The target was the small subunit of a bacterial acetolactate synthase.

Target sequence: MSPTLHENLRPNKAIIRDAKRPVLRLLVRNHPGVMSHVCGLFARRAFNMEAILCLPVEDGEKSVILLLVDEDERLEQVIRQLEKLEDVLDITQEEDGHEAFEAMAEYLAAR

Starting nanobody (VHH), numbered sequentially rather than by an antibody scheme: DVQLQASGGGSVQAGGSLRLSCVASQNISTQLFIGWYRQVPGSQRERVALIVFDVPRYAGSVEGRFTISRDNAKNSIYLQMNNLKPEDSAVYYCRASLADDYWGQGTQVTVSS

All structures and effects on binding described here came from computational prediction, and none was measured in the laboratory.

The variant L32P/L98V ranked worse than the starting nanobody, which served as the reference. In the reference, L32 of CDR1 only grazed target L66, while L98 of CDR3 rested against V57 and V64 of the target. The variant could not be placed on the target with confidence, so its contacts were unknown. Valine has less reach than leucine and proline restricts the backbone, and either might have contributed.

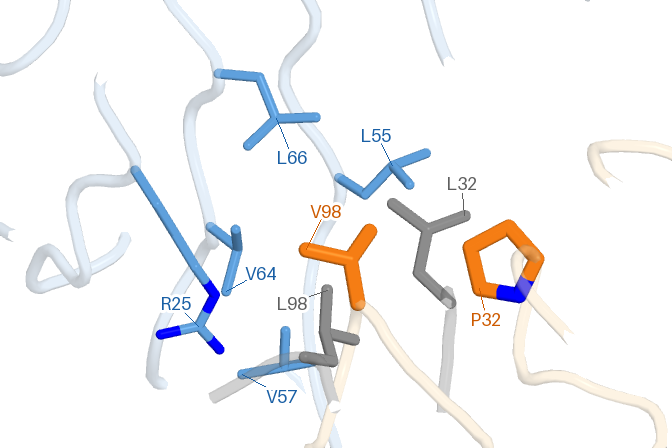
L98V and L32P near target R25, L55, V57, V64 and L66, with old side chains in gray, new ones in orange and target residues in blue. Dashes in these pictures mark polar contacts in a single prediction; the discussion ignores those that don't recur across predictions.

For L32F/L50Y/L98M/D101E, predicted affinity was much lower. Besides altering the same leucines, this variant put a bulky ring in place of CDR2 residue L50, which had lain against target E99, and lengthened D101 of CDR3, at the fringe of target R25. No reliable binding mode emerged, and the loss could not be traced to any one replacement.

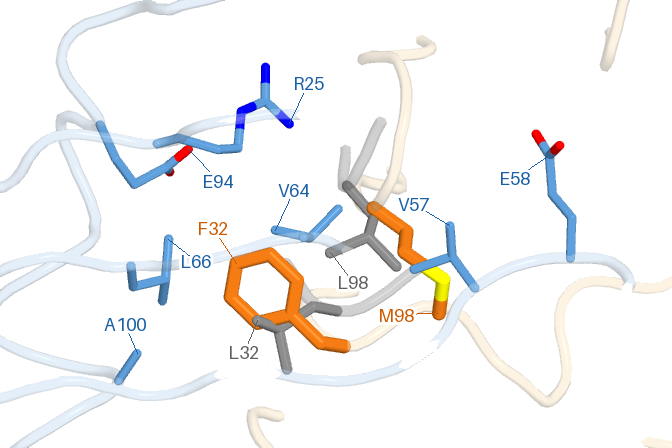
L98M and L32F with target R25, V57, E58, V64, L66 and E94.

R57Y/S97L/L98V was inferior to the reference by the score. R57 of CDR2 had formed salt bridges with E99, E102 and E106 on a target helix, and S97 of CDR3 had hydrogen-bonded to target R25. Tyrosine cannot form salt bridges, nor can a leucine side chain hydrogen-bond, but the modelled complex was too uncertain to show what mattered.

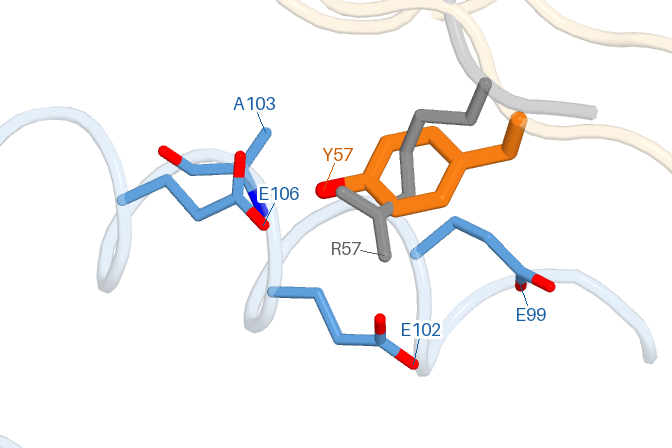
R57Y beside target E99, E102, A103 and E106.

With Q31M/V55R/R57F/L98F, predicted affinity increased, and this variant became the reference. Binder V55 had made no lasting contact, whereas R55 paired with target E102 and E106 and lay against A103. The new F57 gave up the arginine's salt bridges but stayed in contact with target E99 and E102, so the positive charge had in effect moved along CDR2.

In CDR3, F98 kept the contacts with target V57 and V64, extended to target L55, and hydrogen-bonded to R25 through its backbone. M31 of CDR1, like the glutamine before it, did not engage the target. Binder L50 also gained target D96, while binder F33 lost L66. The relocated charge and fuller coverage of the hydrophobic patch were both plausible sources of the gain.

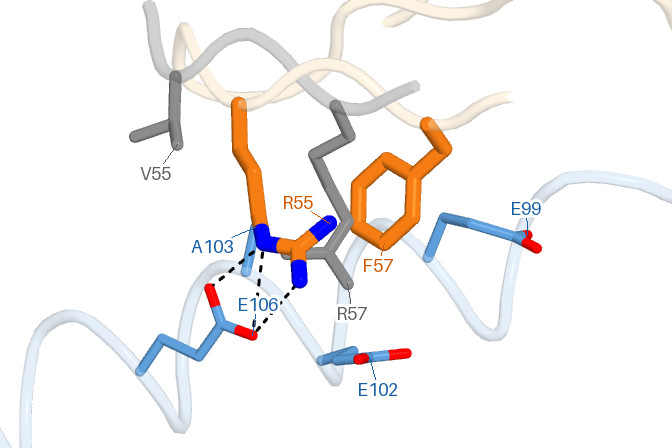
R57F and V55R along target E99, E102, A103 and E106.

The combination L32M/D54E/R55L/D101A was computed to be unfavorable. Leucine at binder position 55 still touched target A103 and E106 but could not form salt bridges. Binder D101 had been paired with target R25 in this reference; alanine lost that interaction, and the hydrogen bond from binder S97 to R25 disappeared too. M32 picked up target L53, and position 54 of CDR2 remained out of contact. The lost charge pairs probably outweighed the added hydrophobic contact.

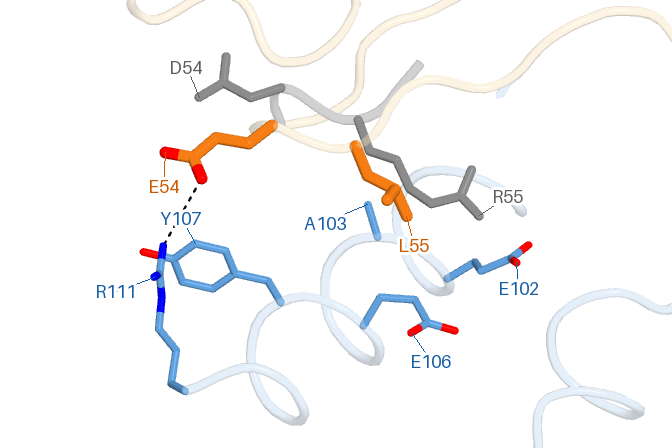
R55L and D54E with target E102, A103, E106, Y107 and R111.

Predicted affinity decreased for F33L/F53L/F98P/D100R. F33 of CDR1 had covered target E94, D96, G97 and A100, of which leucine reached only E94. In CDR2, leucine at position 53 kept target M104 but lost A100 and A103. P98 withdrew from the hydrophobic patch and lacked the backbone hydrogen bond to R25. Binder R100 removed an acidic side chain from near target E58, yet only brushed R25. The smaller replacements for the phenylalanines apparently left too much surface uncovered.

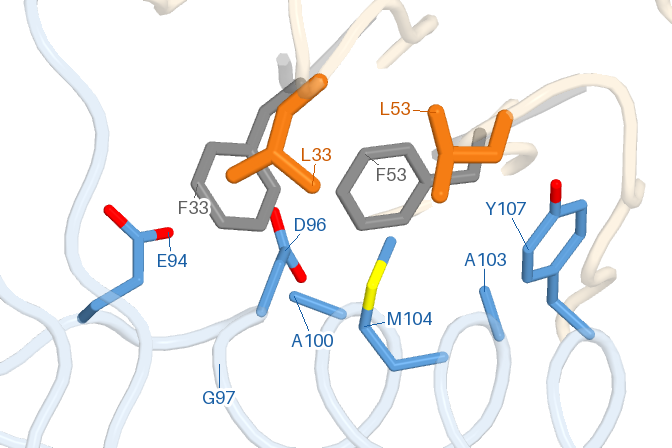
F33L and F53L against target E94, D96, G97, A100, A103 and M104.

R55K/F57L ranked worse than the reference. Binder K55 retained the salt bridge with target E106 but not the one with E102, and binder L57 touched E99 while also losing E102. Although both replacements were conservative, each drew back from the same glutamate. This suggested that the broad guanidinium group and the aromatic ring spanned this helix better than their substitutes.

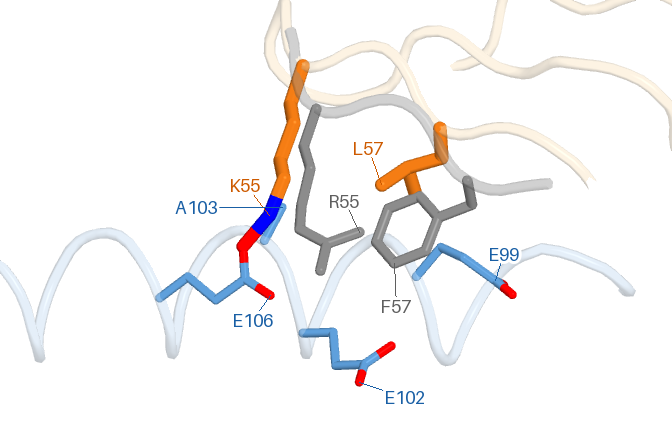
R55K and F57L near target E99, E102, A103 and E106.

Predicted affinity was lower for F53L/F57I. Leucine at binder position 53 held on to target A103 and M104 but no longer reached A100, and I57 contacted E99 without E102. Hydrophobic character alone did not seem sufficient in CDR2, where the flat rings had covered more of the helix.

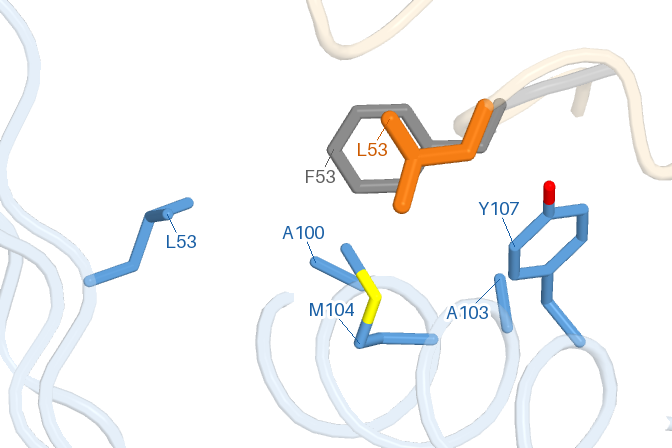
F53L among target L53, A100, A103, M104 and Y107.

D54G/P56L/D100Y was superior by the score and was carried forward as the reference. Binder D100 had sat near the like-charged target E58, whereas Y100 lay against L27 on a target strand. Exchanging a likely repulsion for a nonpolar contact offered the simplest explanation. Positions 54 and 56 made no persistent contact before or after, but they may have reshaped CDR2, since binder F53 now reached target L53. The gain came despite the loss of the F98 backbone hydrogen bond to R25 and the approach of binder D101 to the acidic target E94.

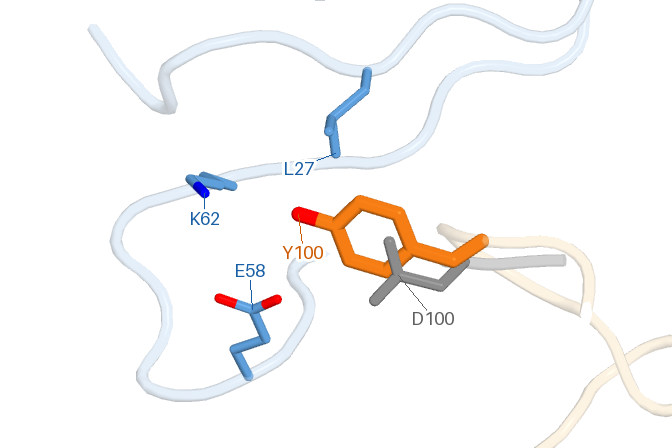
D100Y with target L27, E58 and K62.

For F33R/L50S, predicted affinity decreased sharply. Binder R33 formed salt bridges with target E94 and E99 and hydrogen bonds to the backbone of E95 and D96, but gave up the ring's cover of G97 and A100. S50 hydrogen-bonded to target E99, where leucine had rested against both D96 and E99. Binder R47 and R95 each lost their salt bridge to target D96, although a few other contacts formed. Even on this acidic surface, new polar bonds apparently did not repay the loss of nonpolar packing and established charge pairs.

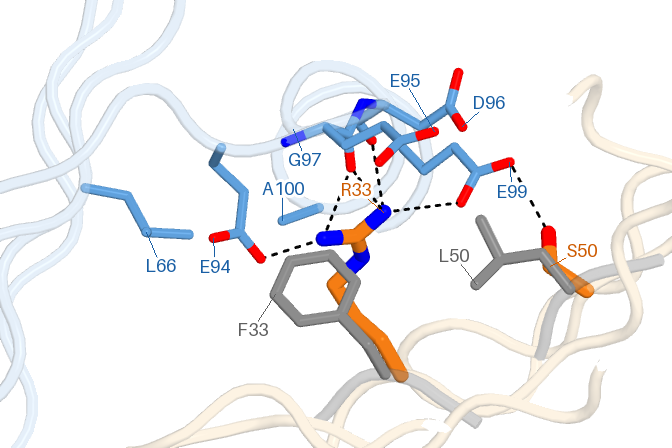
F33R and L50S near target E94, E95, D96, G97, E99 and A100.

V52K/A99N was computed to be strongly unfavorable. V52 of CDR2 had fitted against target E99 and A100, and A99 of CDR3 had lightly touched target R25, L27 and V64. Larger, polar side chains may have been hard to accommodate at these sites, but no dependable complex was obtained to check this.

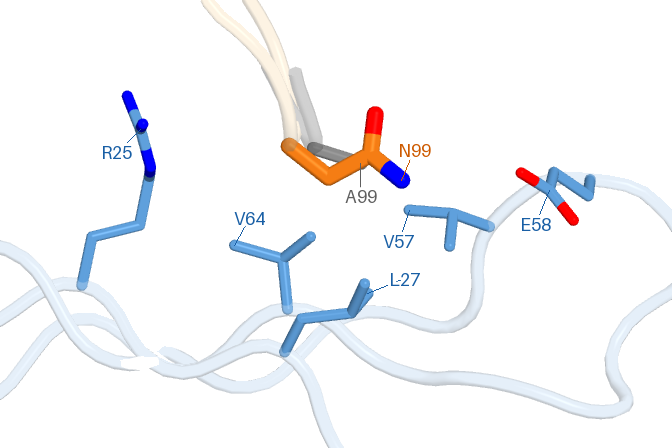
A99N, laid onto the earlier design's pose, with target R25, L27, V57, E58 and V64.

The variant L50D/R55K/F57W/Y100R ranked far worse. It put an acid where binder L50 had met target D96 and E99, changed both CDR2 residues lying along target E102 to E106, and removed the tyrosine from target L27. Repulsion at position 50 was a reasonable suspect, though the variant's placement was too doubtful to confirm it.

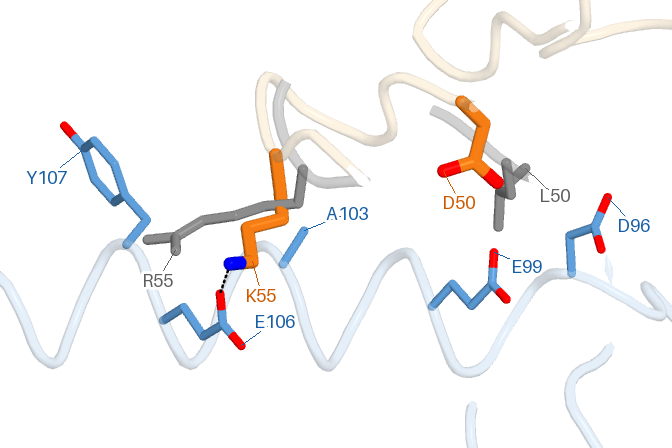
R55K and L50D with target D96, E99, A103, E106 and Y107.

With F57L/D101E, predicted affinity was lower. Leucine at binder position 57 again failed to reach target E102. Binder E101 lost the salt bridge that aspartate had made with target R25 and lay near the acidic E94 and E95, so the same charge on a longer side chain seemed less well positioned. Binder F33 regained target L66, while binder F53 lost target L53.

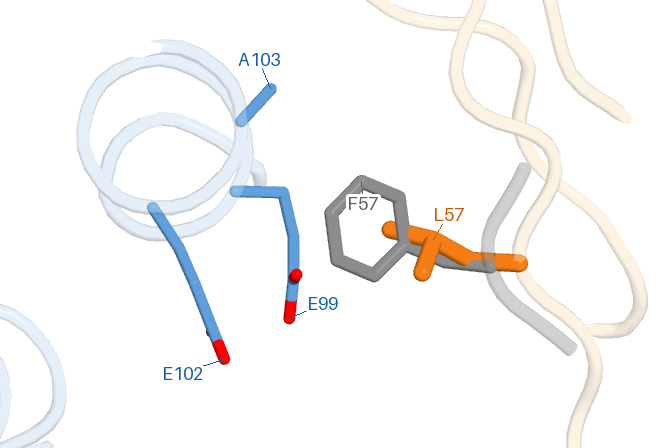
F57L beside target E99, E102 and A103.

F33H/V52H/R55V/R95N was markedly inferior by the score. Histidines replaced the binder's nonpolar residues around target A100. The other replacements removed the arginines that had paired with target E106 (R55) and with E94 and D96 (R95 of CDR3). The prediction settled on no credible arrangement, leaving the separate effects unresolved.

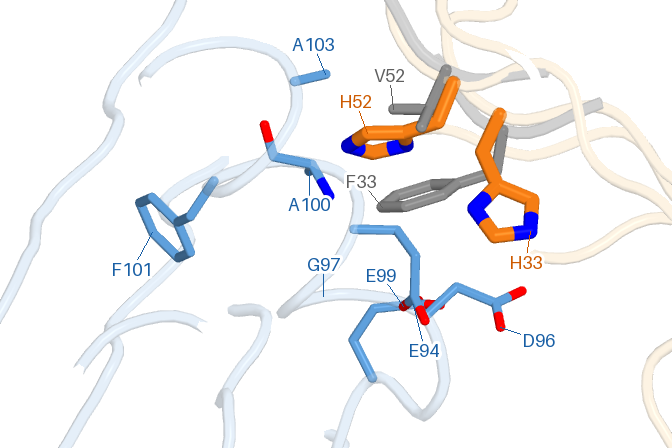
V52H and F33H, laid onto the earlier design's pose, with target E94, D96, G97, E99, A100 and A103.

Predicted affinity decreased greatly for S97D/Y100R. An aspartate near target R25 might have been expected to form a salt bridge, but binder D97 made only marginal contact where serine had hydrogen-bonded. Binder R100 left target L27 and merely skimmed R25, and F98 lost target L55. The added charges found no partners, and CDR3 appeared to sit less closely on the target strands.

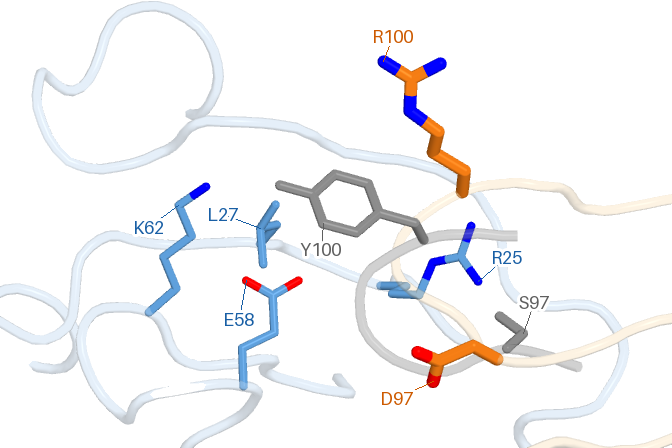
Y100R and S97D near target R25, L27, E58 and K62.

T30N/R55M/F57R/F98H ranked worse than the reference. Restoring binder R57 recovered the salt bridges with target E99, E102 and E106, while M55 touched A103 and Y107 but lost the pairing with E106. H98 contacted target V57 and E58, leaving L55 and V64, and N30 of CDR1 just reached E58. Binder V52 and F53 also lost some contact with the helix. The recovered salt bridges evidently did not compensate, perhaps because hydrophobic coverage had shrunk.

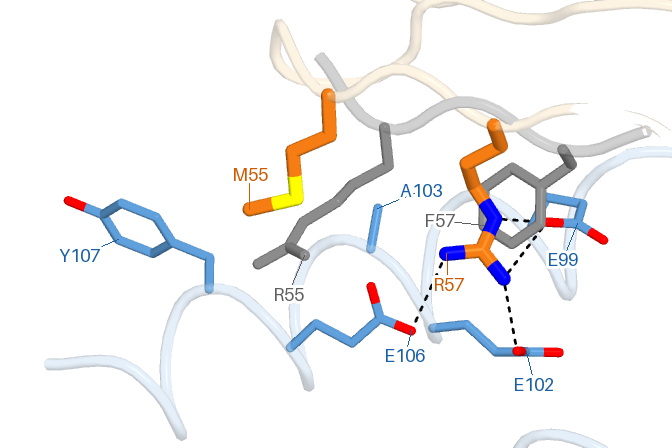
F57R and R55M along target E99, E102, A103, E106 and Y107.

For F53Y/S97L/Y100F, predicted affinity was far lower. Binder F53 had occupied a nonpolar site formed by target L53, A100, A103 and M104, which might not have suited a hydroxyl group. Leucine added bulk beside target R25, and phenylalanine removed the hydroxyl from the ring on target L27. These considerations remained speculative because the variant had no trustworthy pose.

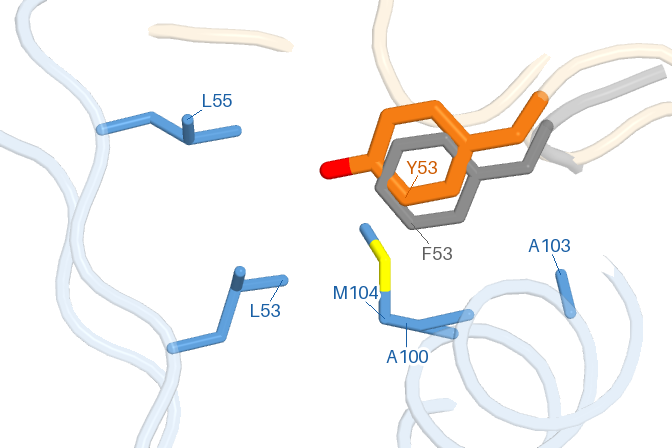
F53Y among target L53, L55, A100, A103 and M104.

L32E/S97A was computed to be strongly favorable and became the reference. Neither new side chain made a lasting contact: binder E32 gave up a marginal touch on target L66, and A97 gave up the hydrogen bond to R25. Elsewhere, binder F33 reached L66, and framework R47 lay against target E95 and hydrogen-bonded to its backbone. R47 no longer packed against E99, nor F53 against A103. These shifts did not explain a gain of this size. An indirect effect on loop shape was possible, but it could not be assigned to either replacement.

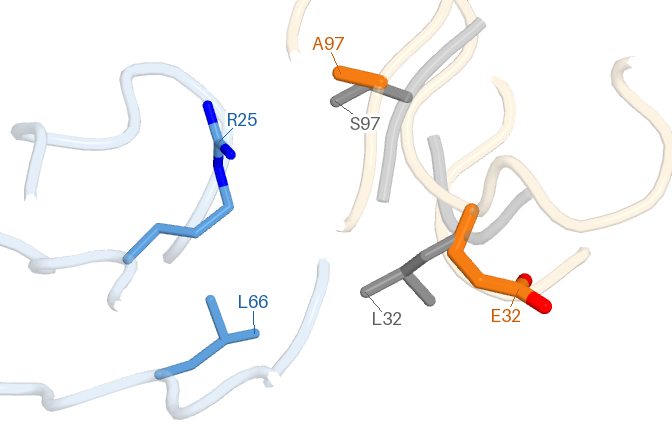
S97A and L32E with target R25 and L66.

R55N/F57Y/R95Q/Y100E ranked much worse. It removed the binder arginines paired with target E106 and with E94 and D96, and added a hydroxyl to the ring at position 57. It also put an acid in place of Y100, which in this reference lay on target L27 and hydrogen-bonded to K62. The pose was unreliable, although a weaker match to the target's acidic surface was a plausible cause.

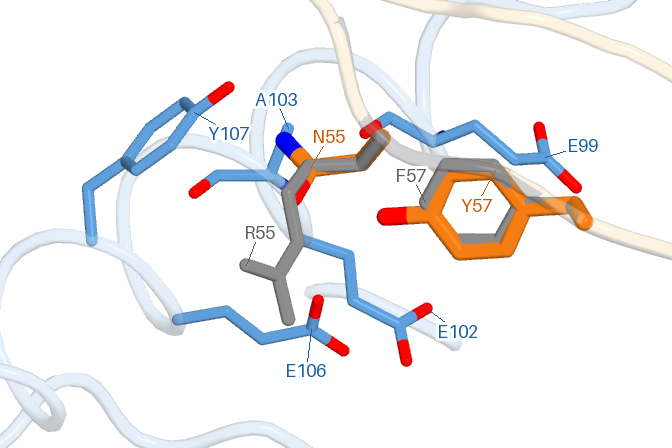
R55N and F57Y, laid onto the earlier design's pose, with target E99, E102, A103, E106 and Y107.

The best design overall was the L32E/S97A variant, which carried Q31M/L32E/D54G/V55R/P56L/R57F/S97A/L98F/D100Y relative to the starting nanobody. It ranked far better than the start, and its interface was predicted with confidence.

Final sequence: DVQLQASGGGSVQAGGSLRLSCVASQNISTMEFIGWYRQVPGSQRERVALIVFGRLFYAGSVEGRFTISRDNAKNSIYLQMNNLKPEDSAVYYCRAAFAYDYWGQGTQVTVSS

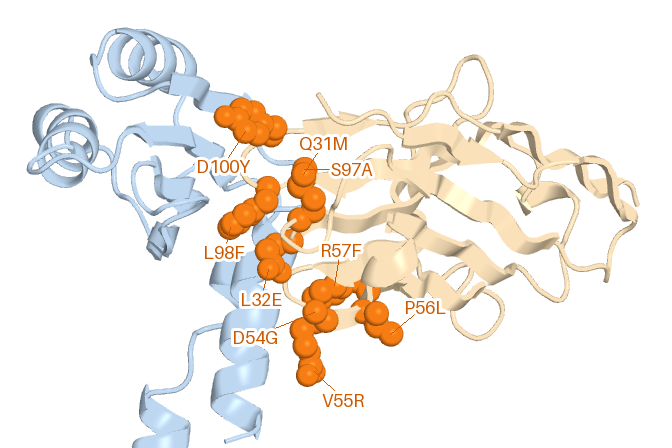
The whole final complex, with the target in pale blue, the binder in pale orange and side chains that differ from the start as orange spheres.

Taken together, the predictions favored a binder that combined nonpolar coverage with well-placed arginines, although no replacement was tested alone. On the target's acidic loop and helix, binder R95 paired with E94 and D96, R55 with E106, framework R45 with target E95, and R47 with D96 and E99. Framework Y37 added a hydrogen bond to D96. Among these charges, the favored side chains were phenylalanine at binder position 33, over target L66 and A100; phenylalanine at 53, against target L53, L55, A100 and M104; and phenylalanine at 57, along target E99 and E102. Binder L50 and V52 supplied smaller nonpolar contacts around target E99.

On the target strands, the predictions favored F98 over target L55, V57 and V64, Y100 against L27 and K62, and aspartate at binder position 101 to pair with R25, which the backbone of F98 and A99 also engaged. Alanine at binder position 97 and glutamate at 32 were favored together, without direct contact. The predictions argued against shrinking the aromatic residues, making the nonpolar contacts polar or charged, replacing R55 or R95, and putting leucine or aspartate at position 97. Additional salt bridges were not predicted to help when they came at the expense of packing.